# Substitutions in a minibinder against a YokE-like PH domain

The target is a bacterial YokE-like PH domain-containing protein, or one domain of it: MGLFSKKPKELEYDTADCVNKKTRMRELFNEAVADGDTYEILHATETSSKFEKGFVFNTNTTTFYYYILGYRKSDCKIVLVQTDRELTRHSDAFFVDMDAVVNVYYNPKQIQACLIYKKGYSSYGEILTIEDIGSKTMFGIANMVQKEEREAFLDFLESVRSRLEQAGYKLDKWKRQ

The starting design is a 63-residue minibinder: MKLEKLPGADPETREHLWDGGFEDFGATVVINVSAYPALASDAEVLRLIQRKAAEVLAERAAQ

In silico complex, binder last:
């Protein structure tokens, strides 16, 4: 055994629970989206944080939002369906206005897909975390390991970027790894 | 609402660390408070977290 035997410990997770949760996600998405079976789906998390510094107290308020993220390559659609962490309920579907999207990029260190869009004179971003989550988590959805689904989604995002470049947008450098 | 006093996540500070939180459909809200023990009691920290939780709920209801 050498000093440099550096195999990363594999992410520990319940594979049966992972499969069950992916089945539940498909059910919820198809309830929210009429032609939902035509979309590929994966789980995504969005966070919002607010830090407040005071004389006595510092507070950080972090809100975790849980989504079933759907996409369809044939017509370049992205749909977000909000759900609870336990996958028991769903929101109405939110269809991303793809005509308003001006940039798409990926942060491989944070495992985050970023959509940038304009609304009037302002620009806004959706930052979607799509990492694998094992059995040990405080705030994530446990046992959500979606390596293949993430890679397929990144392939889709490359196609979205190609469409934006064809439309004349100048994009940041794509970095997948 | 869930309130939990943590043993300290940053070994380089001497602060109280509190993790309060609640679920509101489709969201998990975590309120983390730090304060030095000489400046704030546990009761004061609890009241702050409850106030922040009420503010967050009011903001969400107004949307």
């Amino acid at each position: 055994m050498g000093l440099f035997s550096k195999k990363p410990k594999e992410l520990e997770y319940d594979t049966a629970d992972c499969v069950n949760k992916k089945t539940r996600m498909r059910e919820l998405f198809n309830e929210a989206v009429a032609d939902g079976d035509t979309y590929e789906i994966l789980h995504a998390t969005e966070t919002s944080s607010k830090f407040e510094k005071g004389f006595v107290f510092n507070t950080n308020t972090t809100t975790f939002y849980y989504y079933i993220l759907g996409y369809r390559k044939s017509d370049c659609k992205i749909v977000l369906v909000q759900t609870d962490r336990e996958l028991t309920r769903h929101s109405d579907a939110f269809f991303v206005d793809m005509d308003a999207v001006v940039n798409v990029y990926y942060n491989p260190k944070q495992i985050q897909a970023c959509l940038i869009y304009k609304k009037g004179y302002s620009s806004y971003g959706e930052i979607l975390t799509i990492e694998d989550i094992g059995s040990k988590t405080m705030f994530g959805i446990a046992n959500m390991v979606q390596k293949e689904e993430r890679e397929a989604f990144l392939d889709f995002l490359e196609s979205v970027r190609s469409r934006l470049e064809q439309a004349g947008y100048k994009l940041d450098k794509w970095k997948r790894q | 609402m869930k309130l939990e006093k943590l043993p300290g996540a940053d070994p380089e500070t001497r602060e109280h660390l509190w993790d309060g939180g609640f679920e509101d459909f489709g969201a998990t809200v975590v309120i983390n408070v730090s304060a030095y023990p000489a400046l704030a009691s546990d009761a004061e920290v609890l009241r702050l977290i409850q106030r922040k939780a009420a503010e967050v709920l009011a903001e969400r209801a107004a949307q």

The binder's third strand pairs with a target strand, with backbone hydrogen bonds from binder T28, V30, N32 and S34 to target F64, T62, N60 and N58, respectively. At one end, the binder's helix and a loop gather around target F57. At the other, the turn into the third strand meets target Q82 and R89. All structures and binding outcomes here are computed rather than measured.

Each variant is compared with the incumbent, the best design so far. Substitutions always refer to the binder.

## The paired strand and the helix beside it

The predicted binding outcome for N32->L, against the starting design, is a large loss. Binder N32 pairs with target N60 through its backbone, and with leucine no reliable pose emerges. Leucine has the same backbone groups, so that bond alone does not explain the loss; the position may prefer a small polar side chain.

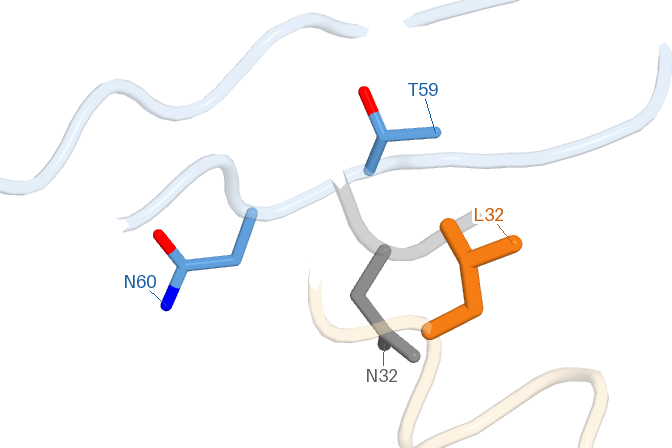
N32->L beside target T59 and N60, with the old side chain gray, the new one orange and target residues blue. The close-ups each come from a single predicted structure, whose polar contacts are dashed; the description keeps to bonds found in a majority of the models.

The model suggests that A40->W leaves affinity lower than before. Binder A40 sits in a loop against target F57, whereas the tryptophan variant cannot be placed with confidence. An indole probably needs more room than this spot offers.

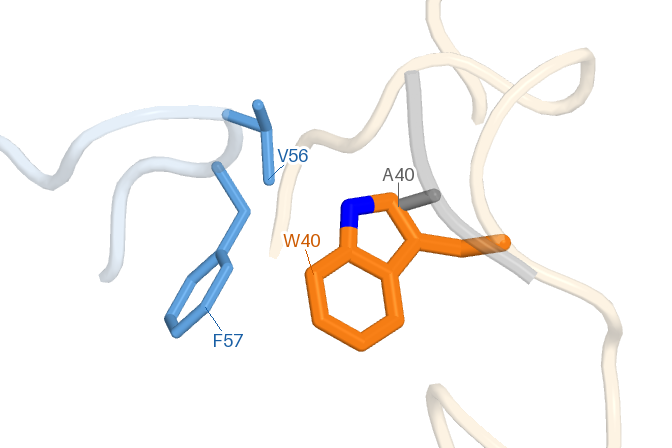
A40->W with target V56 and F57.

With V56->S, binding is expected to fall sharply relative to the incumbent. Binder V56, on the helix, only grazes target T61, yet serine leaves the pose uncertain. Losing nonpolar bulk may weaken the helix's own packing as well as this marginal contact.

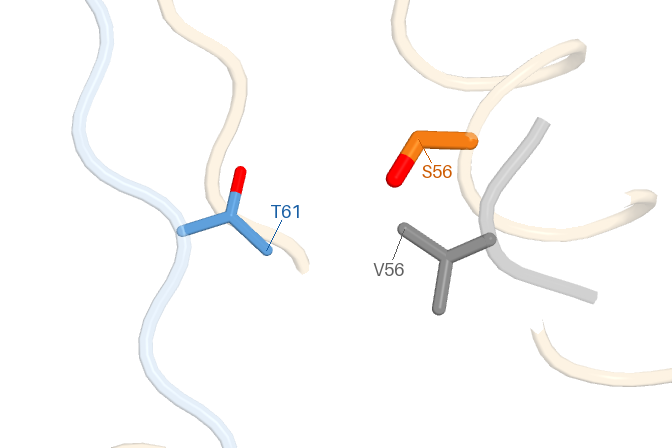
V56->S, overlaid on the earlier design's pose, near target T61.

Once V45->Y is in the sequence, predicted affinity is lower. Binder V45 rests against target F57 from the helix, and the variant has no dependable pose. A tyrosine ring may crowd a space that suits compact valine.

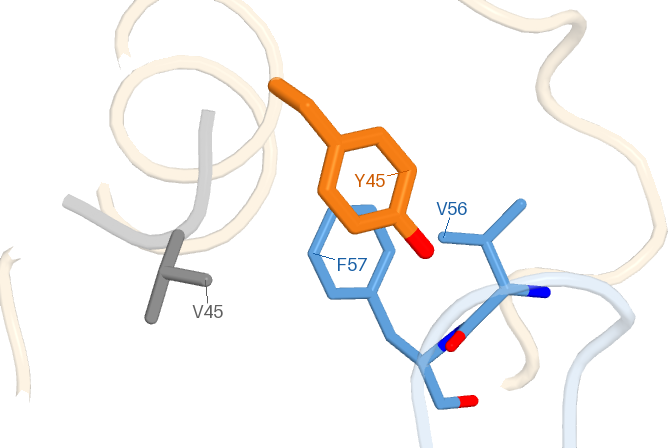
V45->Y, overlaid on the earlier design's pose, with target V56 and F57.

The computed outcome for K52->R is about a wash. Lysine and arginine both form a salt bridge from the helix to target E52, so the positive charge seems to matter more than the group carrying it. Elsewhere, binder F25 loses contact with target S91. The incumbent keeps lysine.

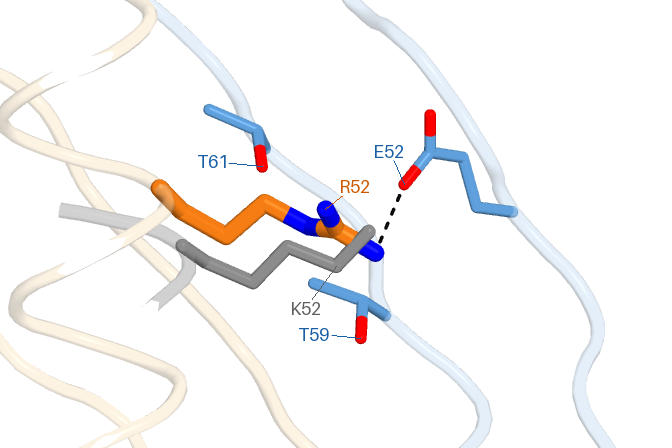
K52->R with target E52, T59 and T61.

The model suggests that V29->Y leaves affinity far lower. Binder V29 lies within the paired strand, against target T63, and the tyrosine variant finds no convincing placement. Small, beta-branched valine suits a strand, while a long ring could obstruct the pairing.

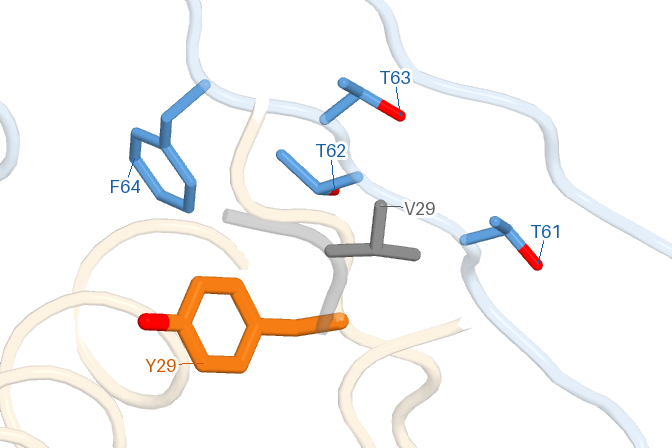
V29->Y alongside target T61, T62, T63 and F64.

With L48->Y, binding is expected to increase. On the helix, binder L48 touches target F57. Tyrosine keeps that contact and also reaches target T59, both packing against it and hydrogen bonding to it. A ring tipped with a hydroxyl plausibly suits this pairing of aromatic and polar neighbors. Although binder V29 loses its packing against target T63, this variant becomes the incumbent.

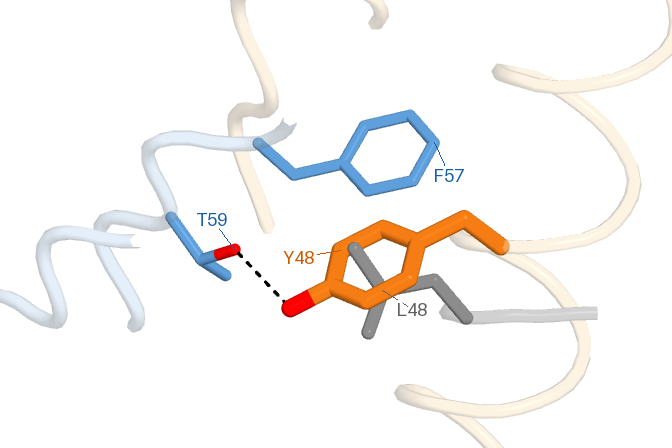
L48->Y with target F57 and T59.

Once G21->T and V56->I are both in the sequence, predicted affinity is higher. On the second strand, binder G21 has no lasting target contact, but threonine reaches target F139. On the helix, isoleucine settles against target T61, which valine only brushed. Each adds packing surface, and threonine also favors strands more than glycine does. Neither can be credited alone, and both carry forward.

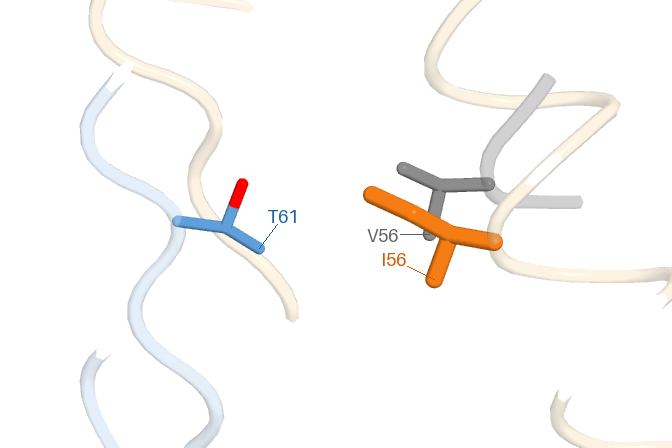
V56->I beside target T61.

The modelled outcome for V29->A with I56->M is a large loss against the incumbent. Valine at binder position 29 meets target T63 in this incumbent, whereas alanine only skims target T62 and T63. Methionine maintains isoleucine's contact with target T61. Packing also disappears between binder T28 and target F64, and between binder K52 and target T59. The strand may be underfilled, or the flexible methionine may seat the helix less well; the pair does not distinguish these.

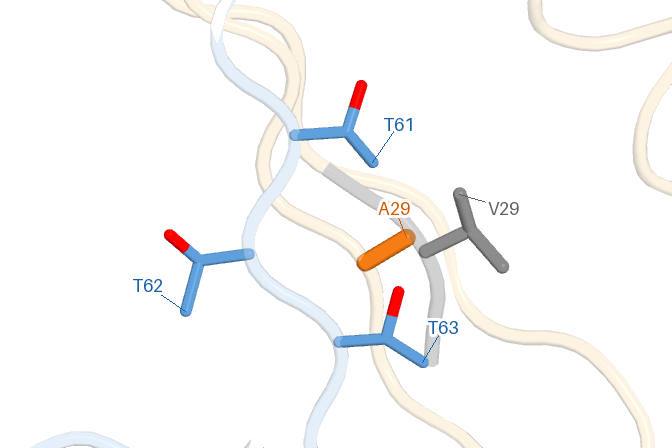
V29->A with target T61, T62 and T63.

## The strand ends and flanking loops

The model suggests that A27->D leaves affinity higher than before. Binder A27 opens the third strand and lies against target Y65. Aspartate preserves that contact and adds a hydrogen bond to target Q82. A carboxylate can accept a bond that a methyl group cannot, which is the likely source of the gain. D27 joins the incumbent.

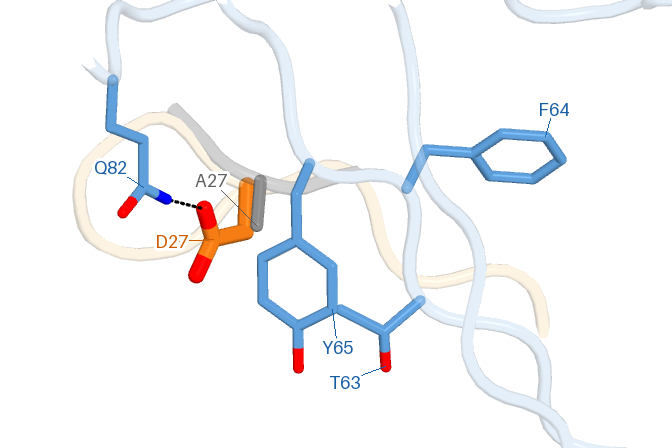
A27->D with target T63, F64, Y65 and Q82.

With E12->A and L39->G together, binding is expected to decrease. Both positions are in loops. Neither side chain at binder position 12 engages the target steadily, but binder L39 touches target V56, and glycine gives that up. Binder Y48 also stops packing against target T59. A missing leucine and a looser loop could account for this, though an indirect effect of E12->A remains possible.

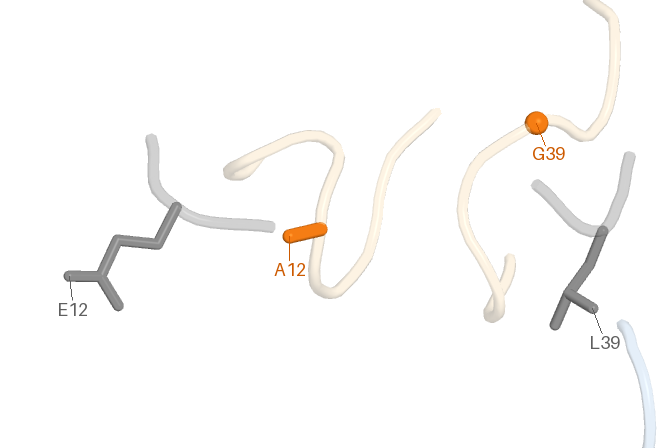
L39->G and E12->A, with the earlier binder overlaid on the new pose and no target residue near enough to draw.

Once F25->G is in the sequence, predicted affinity is essentially unchanged. By this stage binder F25, in the turn, makes only glancing contact with target R89, and glycine does the same. The ring appears to contribute little here. The incumbent retains F25.

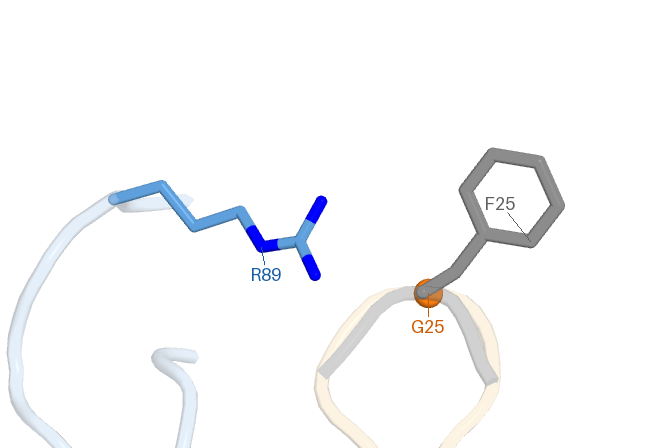
F25->G near target R89.

The predicted outcome for A40->F is a large loss. Alanine's fit against target F57 gives way to an unresolved pose, as it did with tryptophan. Both results suggest that this loop position lacks room for a ring, even with an aromatic partner nearby.

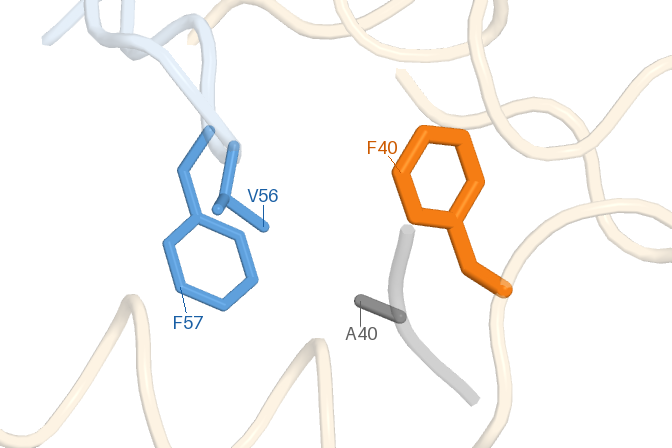
A40->F, overlaid on the earlier design's pose, with target V56 and F57.

The model suggests that G26->Y with D27->M leaves affinity lower. Binder G26 only brushes the target, while tyrosine spreads across target Q82, T83, R89, H90 and S91 and hydrogen bonds to the backbone of H90. Methionine stays against target Y65 and adds target T63, but lacks aspartate's bond to Q82. Binder I56 also comes away from target T61. Those losses, or the loss of glycine's flexibility in the turn, may outweigh the added surface.

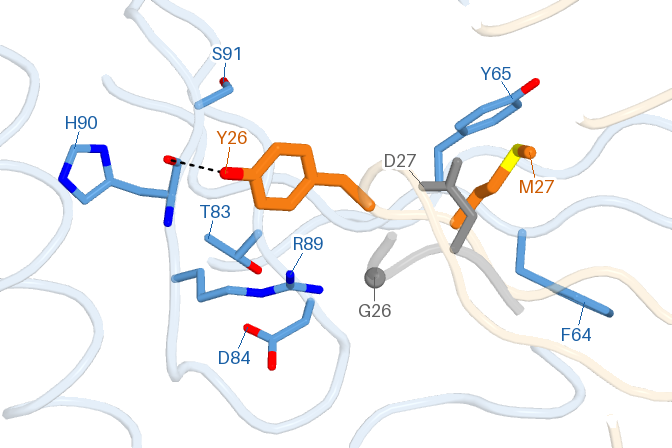
G26->Y and D27->M with target Y65, T83, R89, H90 and S91.

## Along the target's threonine-rich strand

With R60->Y, binding is expected to drop far below the incumbent's. Near the end of the binder's helix, both arginine and tyrosine scarcely reach target T63, so the local contacts do not explain the result. Binder D27 gains contact with target T63 while binder I56 loses target T61, which may reflect a shifted helix.

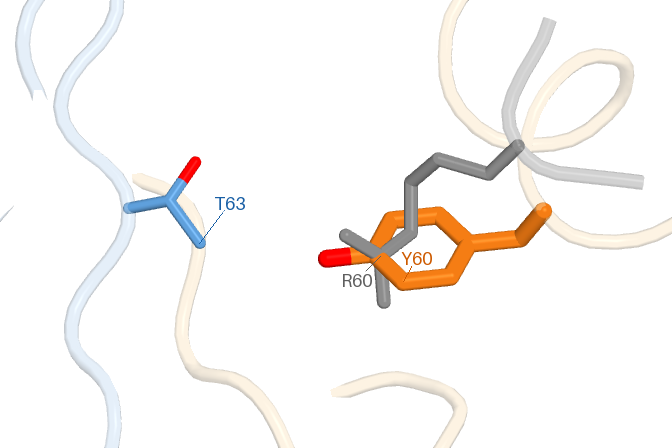
R60->Y near target T63.

Once N32->F is in the sequence, computed affinity is much lower. The backbone bond to target N60 survives. Binder D27 gains packing and binder R60 a hydrogen bond, both with target T63, but binder L39 and I56 lose target V56 and T61, respectively. Together with the leucine variant, this suggests that hydrophobic bulk at binder position 32 disturbs how the binder sits.

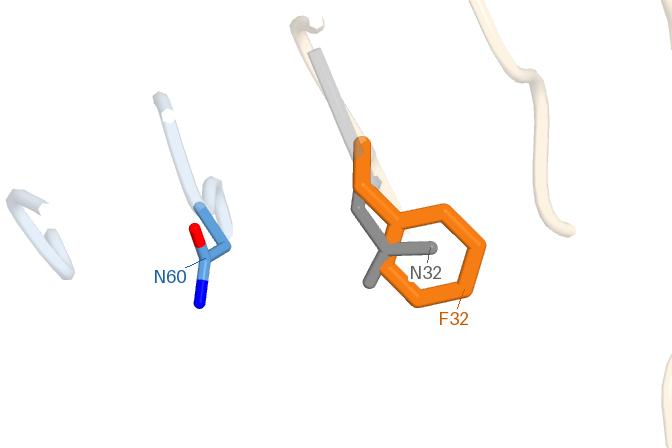
N32->F beside target N60.

## The second strand and its neighbors

The predicted binding outcome for D19->R is a gain. Binder D19, on the second strand, has no persistent target contact, while arginine lies against target M138. Its long aliphatic stem plausibly suits methionine, and no new salt bridge appears. Elsewhere, binder E15 gains a hydrogen bond to target N58, and binder T28 and L39 lose packing against target F64 and V56, respectively. R19 is carried forward.

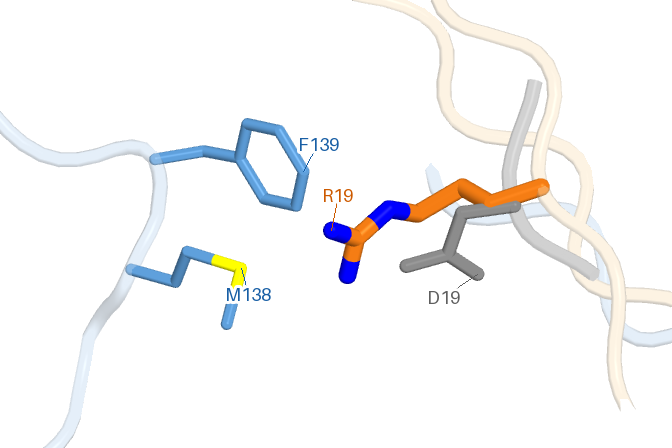
D19->R with target M138 and F139.

The model suggests that E23->Y with D27->T leaves affinity lower than before. Binder E23, which formed a salt bridge with target R85 at the start, now sits near the like charge of target E86. Tyrosine removes that repulsion and hydrogen bonds to R85. Threonine contacts target T63 and Y65 but forfeits aspartate's bond to target Q82, while binder T28 regains packing with target F64. The missing bond is a plausible cause, as in the D27->M pair, but neither variant isolates it.

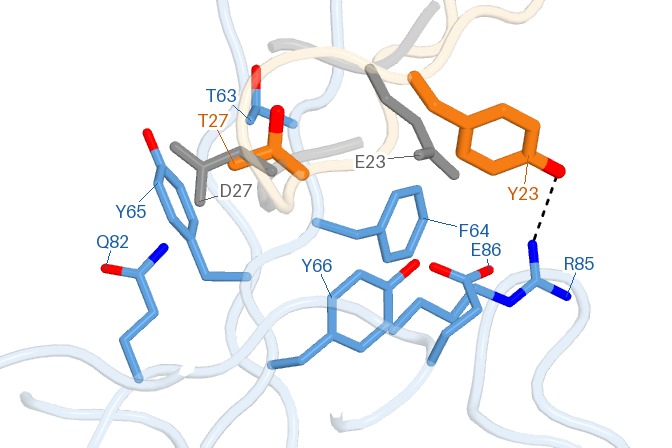
E23->Y and D27->T with target T63, Y65, Q82, R85 and E86.

## The whole interface

The best design carries D19->R, G21->T, A27->D, L48->Y and V56->I. It is predicted to bind far better than the start, with a confidently modelled interface.

Its sequence is: MKLEKLPGADPETREHLWRGTFEDFGDTVVINVSAYPALASDAEVLRYIQRKAAEILAERAAQ

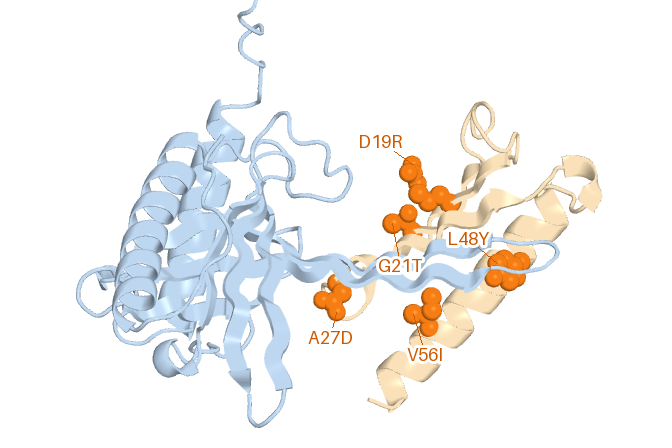
The final complex, with the target pale blue, the binder pale orange and side chains that differ from the start as orange spheres.

The predictions favor a binder that pairs with the target strand from N58 to F64, using the backbones of binder T28, V30, N32 and S34. Along that strand they favor aspartate at binder position 27 to bond with target Q82, valine at 29 and asparagine at 32.

Around target F57, they favor compact nonpolar side chains at binder V33, A40 and V45, plus a tyrosine at 48 that also bonds to target T59. The helix should offer a positive charge at 52 for target E52 and a branched hydrophobe at 56 for target T61. On the second strand, binder R19 and T21 extend the interface to target M138 and F139, although T21's benefit is seen only together with I56.

The predictions disfavor aromatic rings at binder positions 29, 40, 45 and 60, large hydrophobes at 32 and serine at 56. Paired substitutions also caution, less firmly, against shrinking binder V29 or L39 and against replacing D27. Added contacts are most promising when they leave the strand pairing, the helix's seat and the bond to target Q82 intact.